Side-chain changes in an antibody Fv designed against a metal-sulfur cluster biosynthetic enzyme

The target is a metal-sulfur cluster biosynthetic enzyme, or possibly one domain of it. The site of interest combines a helix near the C terminus, the tail that follows it, and two neighboring loops.

Target sequence: MITKEDVLKAIEDVKHPAIDLSLVELGIVKTVEVENNKVKIIFAFPFPNIPIADMLINSIKQPIIGLGAEYEDSIVMMTEEEKQRFLMLEQSAWKGM

Starting antibody Fv: VH: EVKLVESEGGLVQPGSSMKFSCTASGFTFSIYAMAWVRQVPGKGLEWVANILNNDSKKDYLDSLKSRFIISRDNAKNILYLQMSSLKSEDTATYYCARFIFPMGLDYWGQGTTLTVSS VL: DIVMTQSQKFMSTSVGDRVSVTCKASQNIKFLLAWYQQKPGQSPKALIYSAIVRYSGVPDRFTGSGSGTDFTLTINNVQSEDLAYFCQQNYNRRLTFGGGTKLEIK

Computed backbone of the complex, before any changes:
């Protein structure tokens, strides 16, 4: 059976395409829940209507599906505290596409 | 209220040096990337340089990088542009601006004018 | 560097009109384009980011569209001011601008 540790290993190094940090480090991957072979990811975004959101989500989804997991996700907005942390990290590591 | 105020401009001779400062308030300066943009009279906007929230990564318009240095003092909330070997084509209004990816230059100063003339 | 081209340097229009300002990138920049407005004697103000997203407080008469290399800023109900509009890419850290488009209101 797929464990939470298996999922974390599969996604922990997935990088943002324009920021030299992982989606986990940035807090874009907020919650990872695993029950049997079902994985639920909660994504958090700092701004509404992020045009690259689908690209970010797919970069996490594909490795998880590759483990043979049943996949589900949802999106929430970052809290103000989470957004400030995200900005600090983003503005130190922005590399461009 | 986010506010960016550039230092006073001036008239200088070709070959001179000058340093602009930009004082930031109303936001946590130390977490934001910053940029300088200039505008020659009667022409469009030209990106000059940018600096991430620390001094480790800077980028310059290629034609300017041998003469212009962007820097910042996060303790004082000041962005700098050091300009040397000034030429008449450097005559422009210089704007300090705050940068956020992917949004761009979301807040701008009022601008300060450099005139390079003999 | 990524060259941003605004082929229309000047446009004549009237108050209440609908106008479209175009911008072309020399390479695919996806959606990573911003639009700025500048009034005479003032600093630029941010209007649109990520090609289509309005900044807070920007009226819905401003609409961005396009992706890749071809982008459009559509302005409905043009107001009675001489205004310039600039596109700018932030696909990379070298934040190049288009040459600008100035509206002349009759």
């Amino acid at each position: 059976m797929i464990t939470k540790e298996d999922v974390l290993k599969a996604i922990e190094d997935v990088k943002h395409p324009a920021i030299d940090l992982s989606l986990v480090e940035l807090g874009i991957v907020k919650t990872v829940e695993v029950e049997n072979n079902k994985v639920k990811i909660i994504f958090a975004f700092p701004f509404p209507n992020i045009p690259i959101a689908d690209m970010l989500i797919n970069s996490i989804k594909q490795p998880i599906i590759g483990l043979g997991a049943e996949y589900e996700d949802s999106i929430v907005m970052m809290t103000e505290e989470e957004k400030q942390r995200f900005l600090m990290l983003e503005q130190s590591a922005w590399k461009g596409m | 209220e986010v506010k960016l105020v550039e230092s006073e401009g001036g008239l200088v001779q070709p070959g001179s040096s000058m340093k602009f400062s930009c004082t930031a308030s109303g936001f946590t300066f130390s977490i934001y990337a910053m940029a300088w943009v200039r505008q020659v009279p009667g022409k469009g906007l030209e990106w000059v340089a940018n600096i991430l929230n620390n001094d480790s990564k800077k980028d310059y318009l290629d034609s300017l990088k041998s003469r212009f240095i962007i820097s910042r003092d996060n303790a004082k909330n000041i962005l700098y542009l050091q300009m040397s070997s000034l030429k008449s084509e450097d005559t422009a209004t210089y704007y300090c601006a705050r940068f956020i990816f992917p949004m761009g230059l979301d807040y701008w100063g009022q601008g300060t004018t450099l005139t390079v003339s003999s | 560097d990524i060259v941003m081209t605004q082929s229309q340097k000047f446009m004549s229009t009237s108050v209440g009109d609908r106008v479209s300002v175009t911008c072309k990138a020399s390479q695919n920049i996806k959606f990573l384009l911003a639009w700025y407005q500048q009034k005479p004697g003032q600093s630029p103000k941010a209007l649109i980011y990520s090609a289509i997203v309005r900044y807070s407080g920007v009226p819905d008469r401003f609409t961005g569209s396009g992706s890749g290399t071809d982008f459009t800023l559509t302005i409905n109900n043009v107001q009675s001011e001489d205004l310039a509009y600039f596109c700018q890419q932030n696909y990379n850290r070298r934040l190049t601008f288009g040459g600008g488009t100035k509206l002349e209101i009759k």

The structures and outcomes described here all come from computation, and none has been checked by experiment. Numbering runs sequentially along each chain. Antibody residues are labeled heavy or light, and all others belong to the target.

At the start, heavy Ile31, Tyr32 and Asn53 meet the helix at Leu87, Met88, Gln91 and Ser92. The heavy CDR3 loop reaches Ala18, Phe47, Glu90, Gln91 and Trp94, while the light chain covers Pro51, Met55, Trp94 and Met97. Each step mutates the best design so far, called the reference, and is judged against it.

The first step, heavy I100N/F101N with light L95I, is computed to be strongly unfavorable. In the reference, heavy Ile100 rests on Phe47, heavy Phe101 lies against Ala18, Glu90 and Trp94, and light Leu95 grazes Trp94. The variant cannot be placed reliably on the target, plausibly because small amides are poor substitutes for nonpolar groups beside aromatic rings.

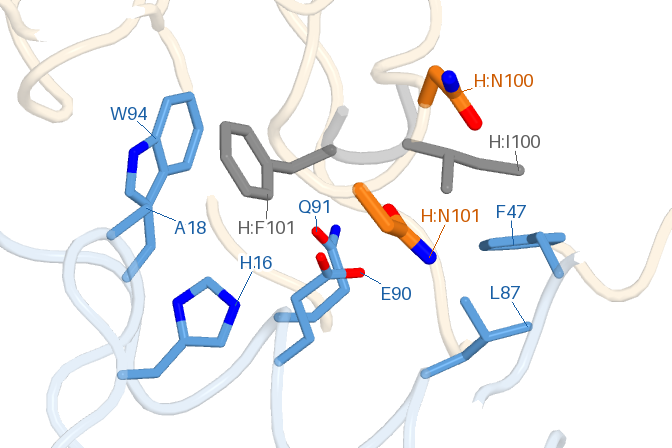
Heavy I100N/F101N is shown near Phe47, Glu90 and Trp94, with old side chains in gray, new ones in orange and target residues in blue. Dashes in these pictures mark polar contacts in a single prediction; a bond that most other predictions lack is treated as absent in the text.

Heavy A33Y/F99I is computed to be unfavorable. Heavy Ala33 hardly reaches Gln91, whereas the tyrosine contacts Gln91 and Trp94 and hydrogen-bonds to Glu90. Heavy Ile99 still meets Trp94 but lacks the backbone hydrogen bond to Gln91. The pose shifts: despite some gains elsewhere, heavy Ile31 leaves Met88 and heavy Asn53 loses its bonds to the helix backbone. The new contacts apparently do not repay the disturbance.

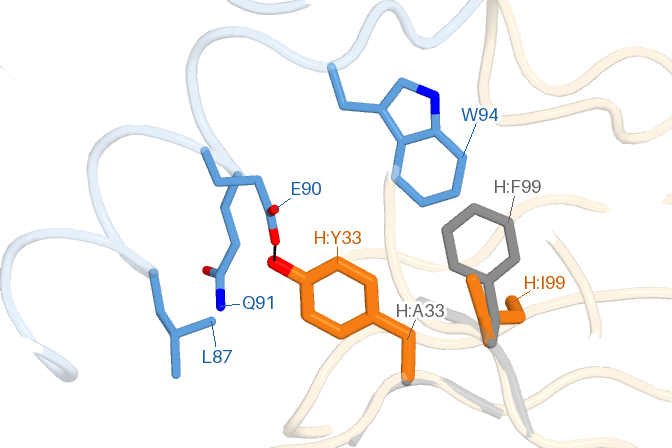
Heavy A33Y/F99I appears beside Glu90, Gln91 and Trp94, with the old binder laid onto the new pose.

For light L32I/Y91L/R93F, the computed effect is strongly unfavorable. Light Leu32 and Tyr91 originally touch Met97, the latter adding a backbone-to-backbone hydrogen bond, and light Arg93 leans on Trp94. No dependable pose remains, suggesting that the fit around the target's tail matters.

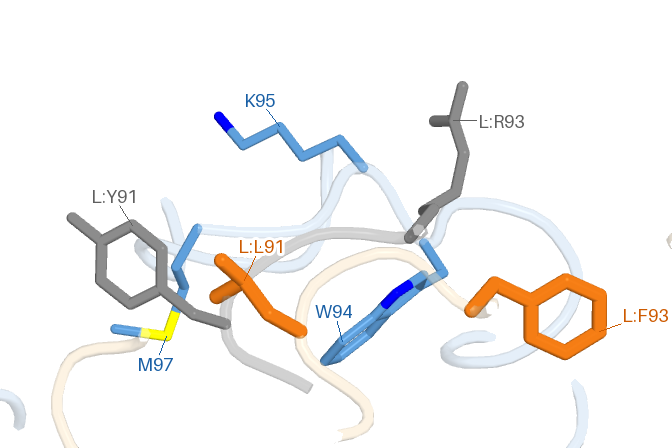
Light Y91L/R93F is shown with Trp94, Lys95 and Met97.

Pairing heavy F99M with light Y91A is computed to be unfavorable. The mutations remove aromatic rings from residues that contact Trp94 and Met97, respectively. Lost packing is a possible cause, but the variant's placement is too uncertain to tell.

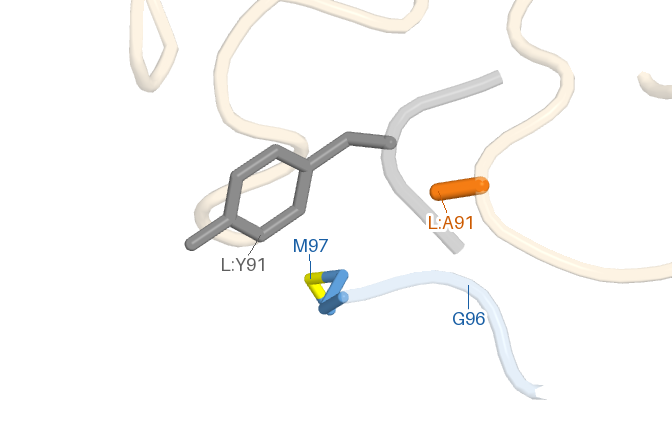
Light Y91A is drawn next to Gly96 and Met97.

Heavy I31V/N53Y is computed to be strongly favorable. Heavy Val31, in CDR1, keeps the Met88 contact, adds Gln84 and bonds to Gln91 through its backbone. In CDR2, heavy Tyr53 gives up the asparagine's bond to the Met88 backbone, but lies against Met88 and Gln91 and still makes a backbone hydrogen bond to Gln91. Heavy Thr28 gains a bond to Gln84, although heavy Phe99 loses Gln91 and Trp94. A broad ring suits methionine and glutamine side chains, and the pair probably improves the fit along the helix. Both mutations enter the reference.

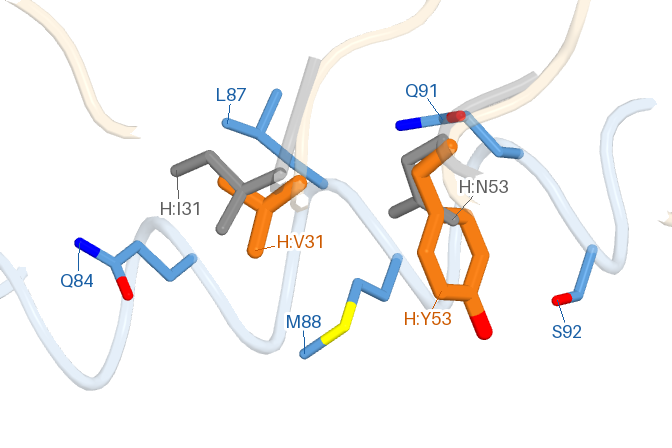
Heavy I31V/N53Y is shown against Gln84, Met88 and Gln91, with the old binder laid onto the new pose.

Heavy A33H with light K30I gives a strongly unfavorable computed result. The alanine sits at the edge of Gln91 and the lysine contacts Met97. With no trustworthy pose for the variant, crowding by histidine near the helix is only a conjecture.

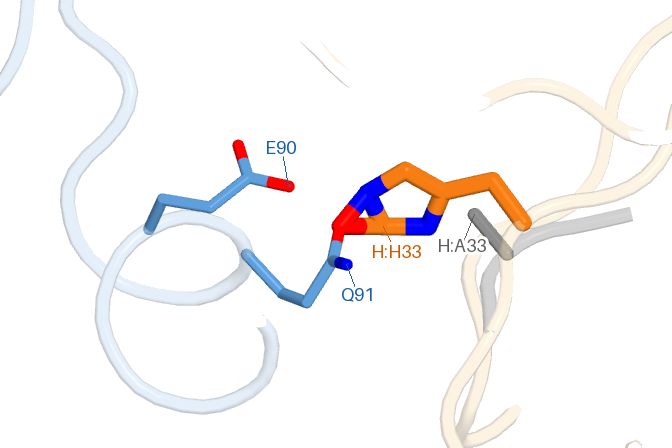
Heavy A33H appears with Glu90 and Gln91.

The step to heavy L52H/Y53L is computed to be strongly unfavorable. Both original residues contact Gln91, and heavy Tyr53 also covers Met88. The variant has no well-defined placement, perhaps because a polar ring and a shorter, branched side chain cannot reproduce that surface.

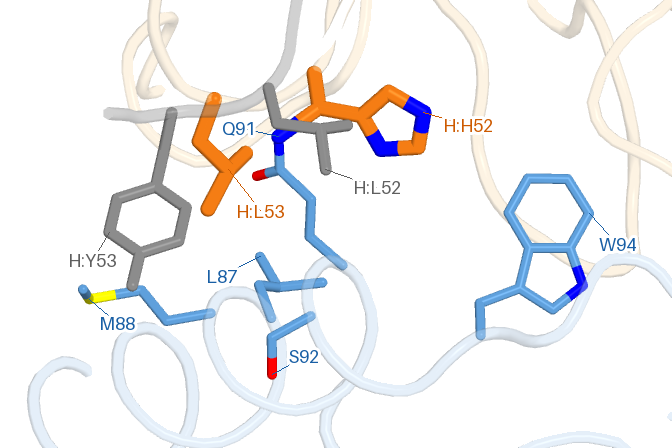
Heavy L52H/Y53L is shown near Met88, Gln91 and Ser92.

Heavy A33N with light Y91R is also computed to be strongly unfavorable. In the reference, light Tyr91 touches Met97 and makes a backbone hydrogen bond to Trp94. The mutations introduce a charge there and a larger polar group near Gln91; either might account for the uncertain pose that results.

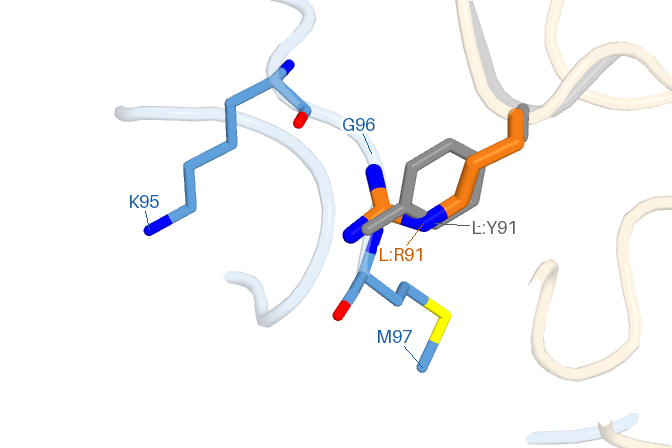
Light Y91R is drawn beside Lys95, Gly96 and Met97, with the variant laid onto the earlier design's pose.

Heavy F101L with light L32F is computed to be about neutral. Heavy Leu101 preserves the contacts with Gln91 and Trp94, and light Phe32 keeps Trp94 while adding Met97. An aromatic ring at heavy position 101 thus seems dispensable in this combination. The reference is unchanged.

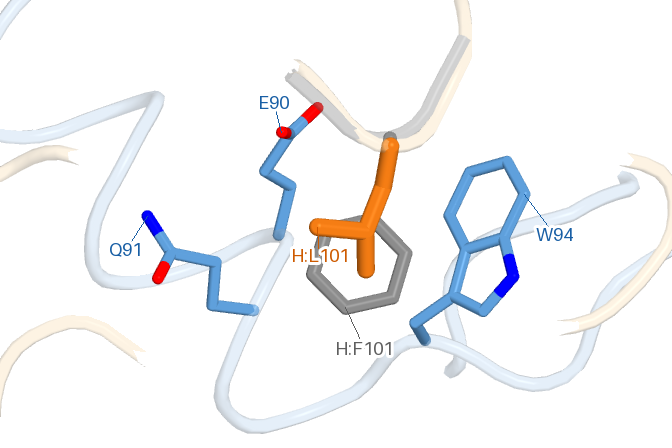
Heavy F101L is shown among Glu90, Gln91 and Trp94.

The combination of heavy Y32L/F101Y and light K30R is computed to be strongly unfavorable. Beforehand, heavy Tyr32 covers Leu87, heavy Phe101 meets Gln91 and Trp94, and light Lys30 touches Met97. The variant lacks a reliable pose, so the damage cannot be traced to any one patch.

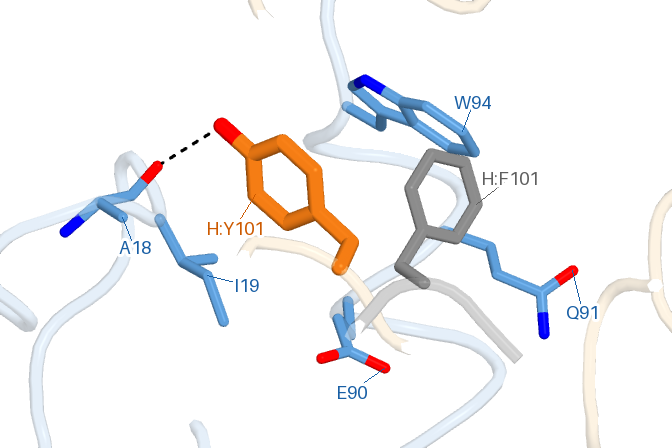
Heavy F101Y appears near Ala18, Glu90, Gln91 and Trp94.

Heavy V31A with light K30R/Y49Q makes essentially no computed difference. Heavy Ala31 retains the valine's contacts, and light Arg30 stays on Met97. In the framework, light Gln49 forfeits the tyrosine's hydrogen bond to the Pro48 backbone and only brushes Phe47, while light Leu32 leaves Trp94. Gains between heavy Tyr53 and Ser92 and between heavy Phe101 and Glu90 may compensate. These mutations are not kept.

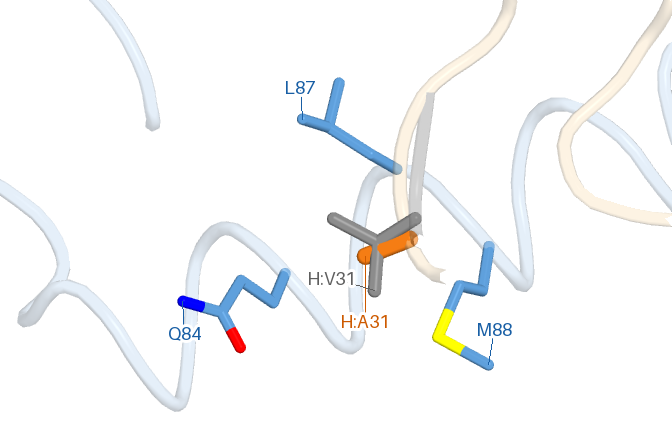
Heavy V31A is shown with Gln84, Leu87 and Met88.

Heavy Y53W/F101Y is computed to be unfavorable. The larger heavy Trp53 merely reproduces the tyrosine's contacts. Heavy Tyr101 trades Gln91 for Ala18 and Glu90, and Trp94 exchanges heavy Pro102 and light Leu32 for heavy Phe99 and light Arg93. The extra bulk may rearrange this region into a poorer fit.

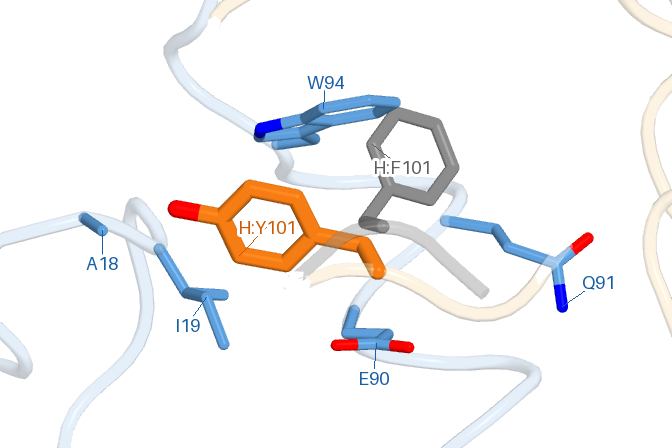
Heavy F101Y is drawn with Ala18, Ile19, Glu90 and Trp94.

For heavy M103L with light Y55F/N90S, the computed effect is favorable. Heavy Leu103 contacts Phe47 as methionine does. Light position 55 has no persistent target contact before or after, and light Ser90 loses a marginal one with Trp94. Elsewhere, heavy Tyr53 bonds to Ser92 and heavy Phe101 reaches Glu90, while light Lys30 and Leu32 lose packing against the tail. These contacts do not clearly explain the gain. All three mutations are carried forward.

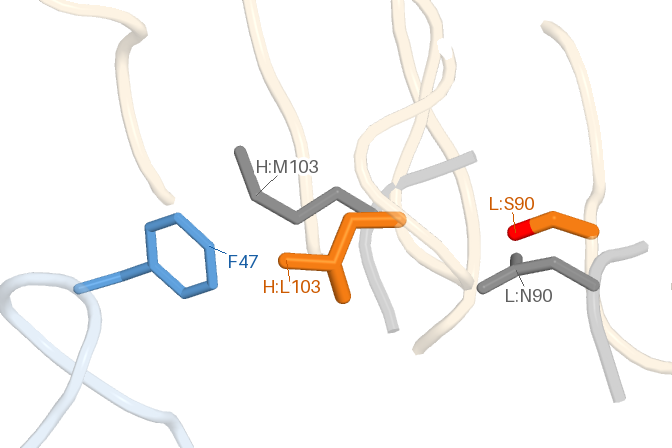
Heavy M103L and light N90S are shown with Phe47.

Heavy I100N/F101W is computed to be strongly unfavorable. Heavy Asn100 abandons Phe47 and scarcely reaches Leu87. Heavy Trp101 extends to Ala18 and Ile19 but leaves Gln91, and heavy Pro102 loses Trp94. Both variants containing heavy I100N fare badly, which suggests that Phe47 needs a nonpolar partner here, although both also alter the adjacent residue.

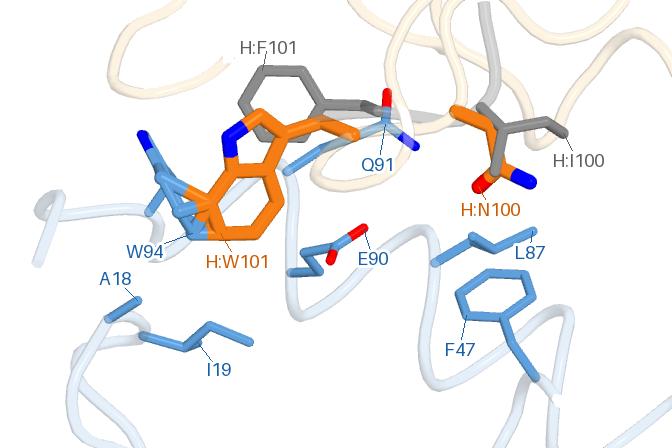
Heavy I100N/F101W appears among Ala18, Ile19, Phe47, Leu87 and Trp94.

Changing CDR1 by heavy T28I/V31T/Y32F is computed to be strongly unfavorable. Heavy Ile28 still touches Gln84 but has no hydroxyl to bond with it. Heavy Thr31 and Phe32 keep their predecessors' helix contacts. The lost bond and a more polar group beside Met88 may contribute, but the contacts change little for so large a penalty.

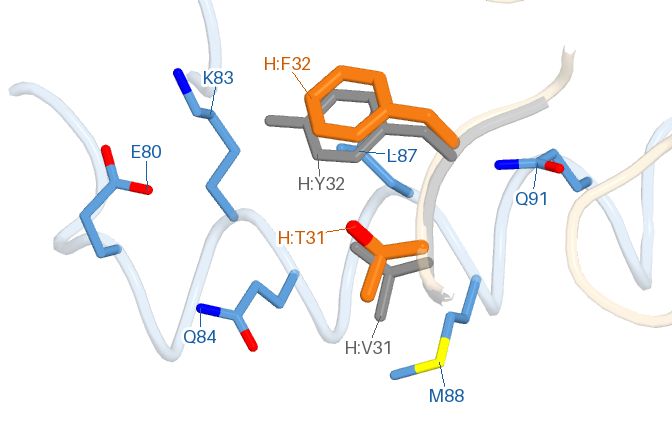
Heavy V31T/Y32F is shown along Gln84, Leu87, Met88 and Gln91.

Heavy A33P with light F31L/R93D has a strongly unfavorable computed effect. Heavy Pro33 makes fuller contact with Gln91, and light Asp93 hydrogen-bonds to Trp94. However, light Leu31 holds none of the phenylalanine's contacts with Pro51, Ile52 and Met97. Heavy Phe101 also loses Glu90 and Gln91, and heavy Leu103 loses Phe47. The lost packing probably outweighs the new bond.

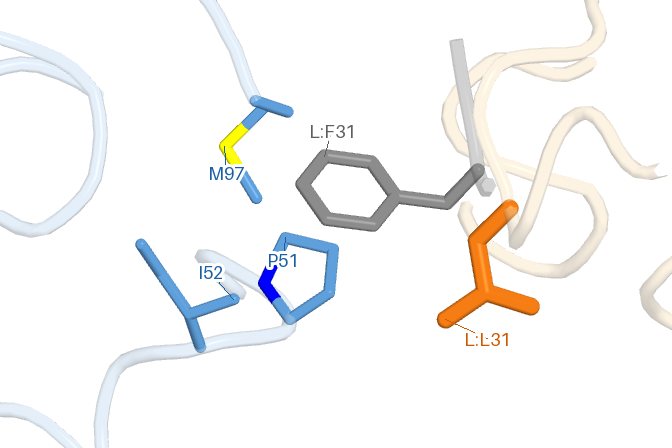
Light F31L is drawn near Pro51, Ile52 and Met97.

Heavy P102L with light V53A is computed to be favorable. Where heavy Pro102 meets only Trp94, leucine spans Phe47, Phe86 and Trp94. Its backbone also hydrogen-bonds to Glu90, plausibly using the amide hydrogen that proline lacks. Light position 53 moves from Asn49 to Pro51 as the pose shifts. Heavy Phe101 gains its own backbone bond to Glu90 and heavy Ile100 reaches Leu87, while losses include the bond from heavy Tyr53 to Ser92 and the contact of light Phe31 with Pro51. Better filling of the aromatic patch is a likely explanation, though neither mutation is tested alone. Both join the reference.

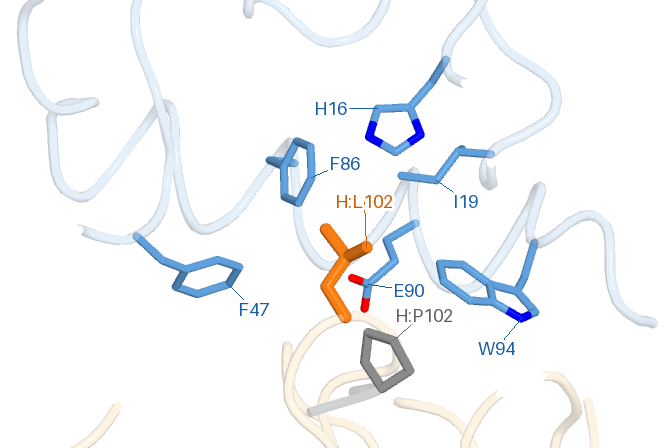
Heavy P102L is shown with Phe47, Phe86, Glu90 and Trp94.

Light F31W/Y91S is computed to be roughly neutral and is not adopted. Light Trp31 keeps Ile52 and adds Ala18, while light Arg93 loses Met97. Light Ser91 preserves the backbone hydrogen bond to Trp94, so the tyrosine ring seems unnecessary in this setting.

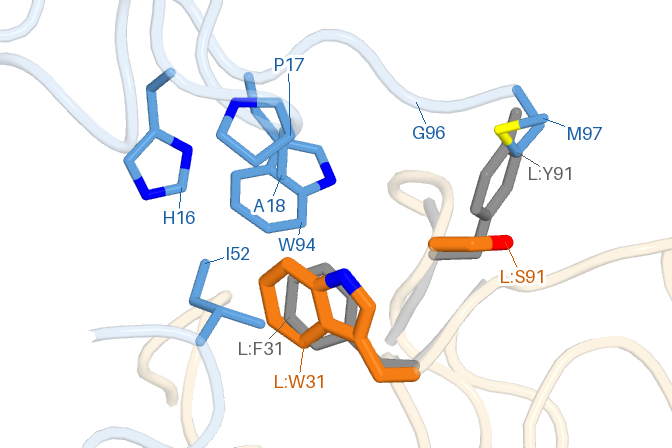
Light F31W/Y91S appears near Ala18, Ile52, Trp94 and Met97.

The best design overall carries heavy I31V/N53Y/P102L/M103L and light V53A/Y55F/N90S. It is computed to be strongly favorable relative to the start, and its interface is predicted with confidence.

Final antibody Fv: VH: EVKLVESEGGLVQPGSSMKFSCTASGFTFSVYAMAWVRQVPGKGLEWVANILYNDSKKDYLDSLKSRFIISRDNAKNILYLQMSSLKSEDTATYYCARFIFLLGLDYWGQGTTLTVSS VL: DIVMTQSQKFMSTSVGDRVSVTCKASQNIKFLLAWYQQKPGQSPKALIYSAIARFSGVPDRFTGSGSGTDFTLTINNVQSEDLAYFCQQSYNRRLTFGGGTKLEIK

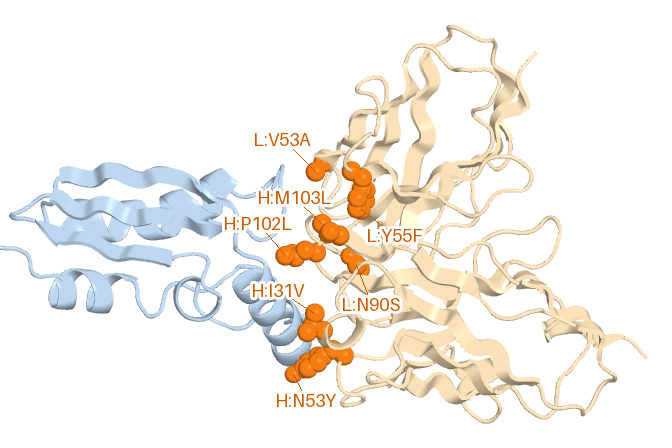
The whole final complex is shown with the target in pale blue, the binder in pale orange and side chains that differ from the start as orange spheres.

Against this target, the predictions favor a heavy chain that follows the helix closely. That means a hydrogen-bonding threonine at heavy 28 for Gln84, a small nonpolar residue at heavy 31, tyrosines at heavy 32 and 53 over Leu87 and Met88, and leucine at heavy 52 beside Gln91. They also favor nonpolar side chains at heavy 100 to 103 against Phe47, Phe86 and Trp94, with backbone groups free to bond to Glu90. The light chain completes the rim, with an aromatic residue at light 31 on Ile52, light Tyr49 bonding to the Pro48 and Asn49 backbone, and the backbone of light 91 bonding to Trp94.

The predictions argue against enlarging heavy Ala33, putting asparagine at heavy 100 or 101, placing tyrosine or tryptophan at heavy 101, and trading established packing for an isolated hydrogen bond. Because every step combines mutations, each of these single-position preferences remains an inference.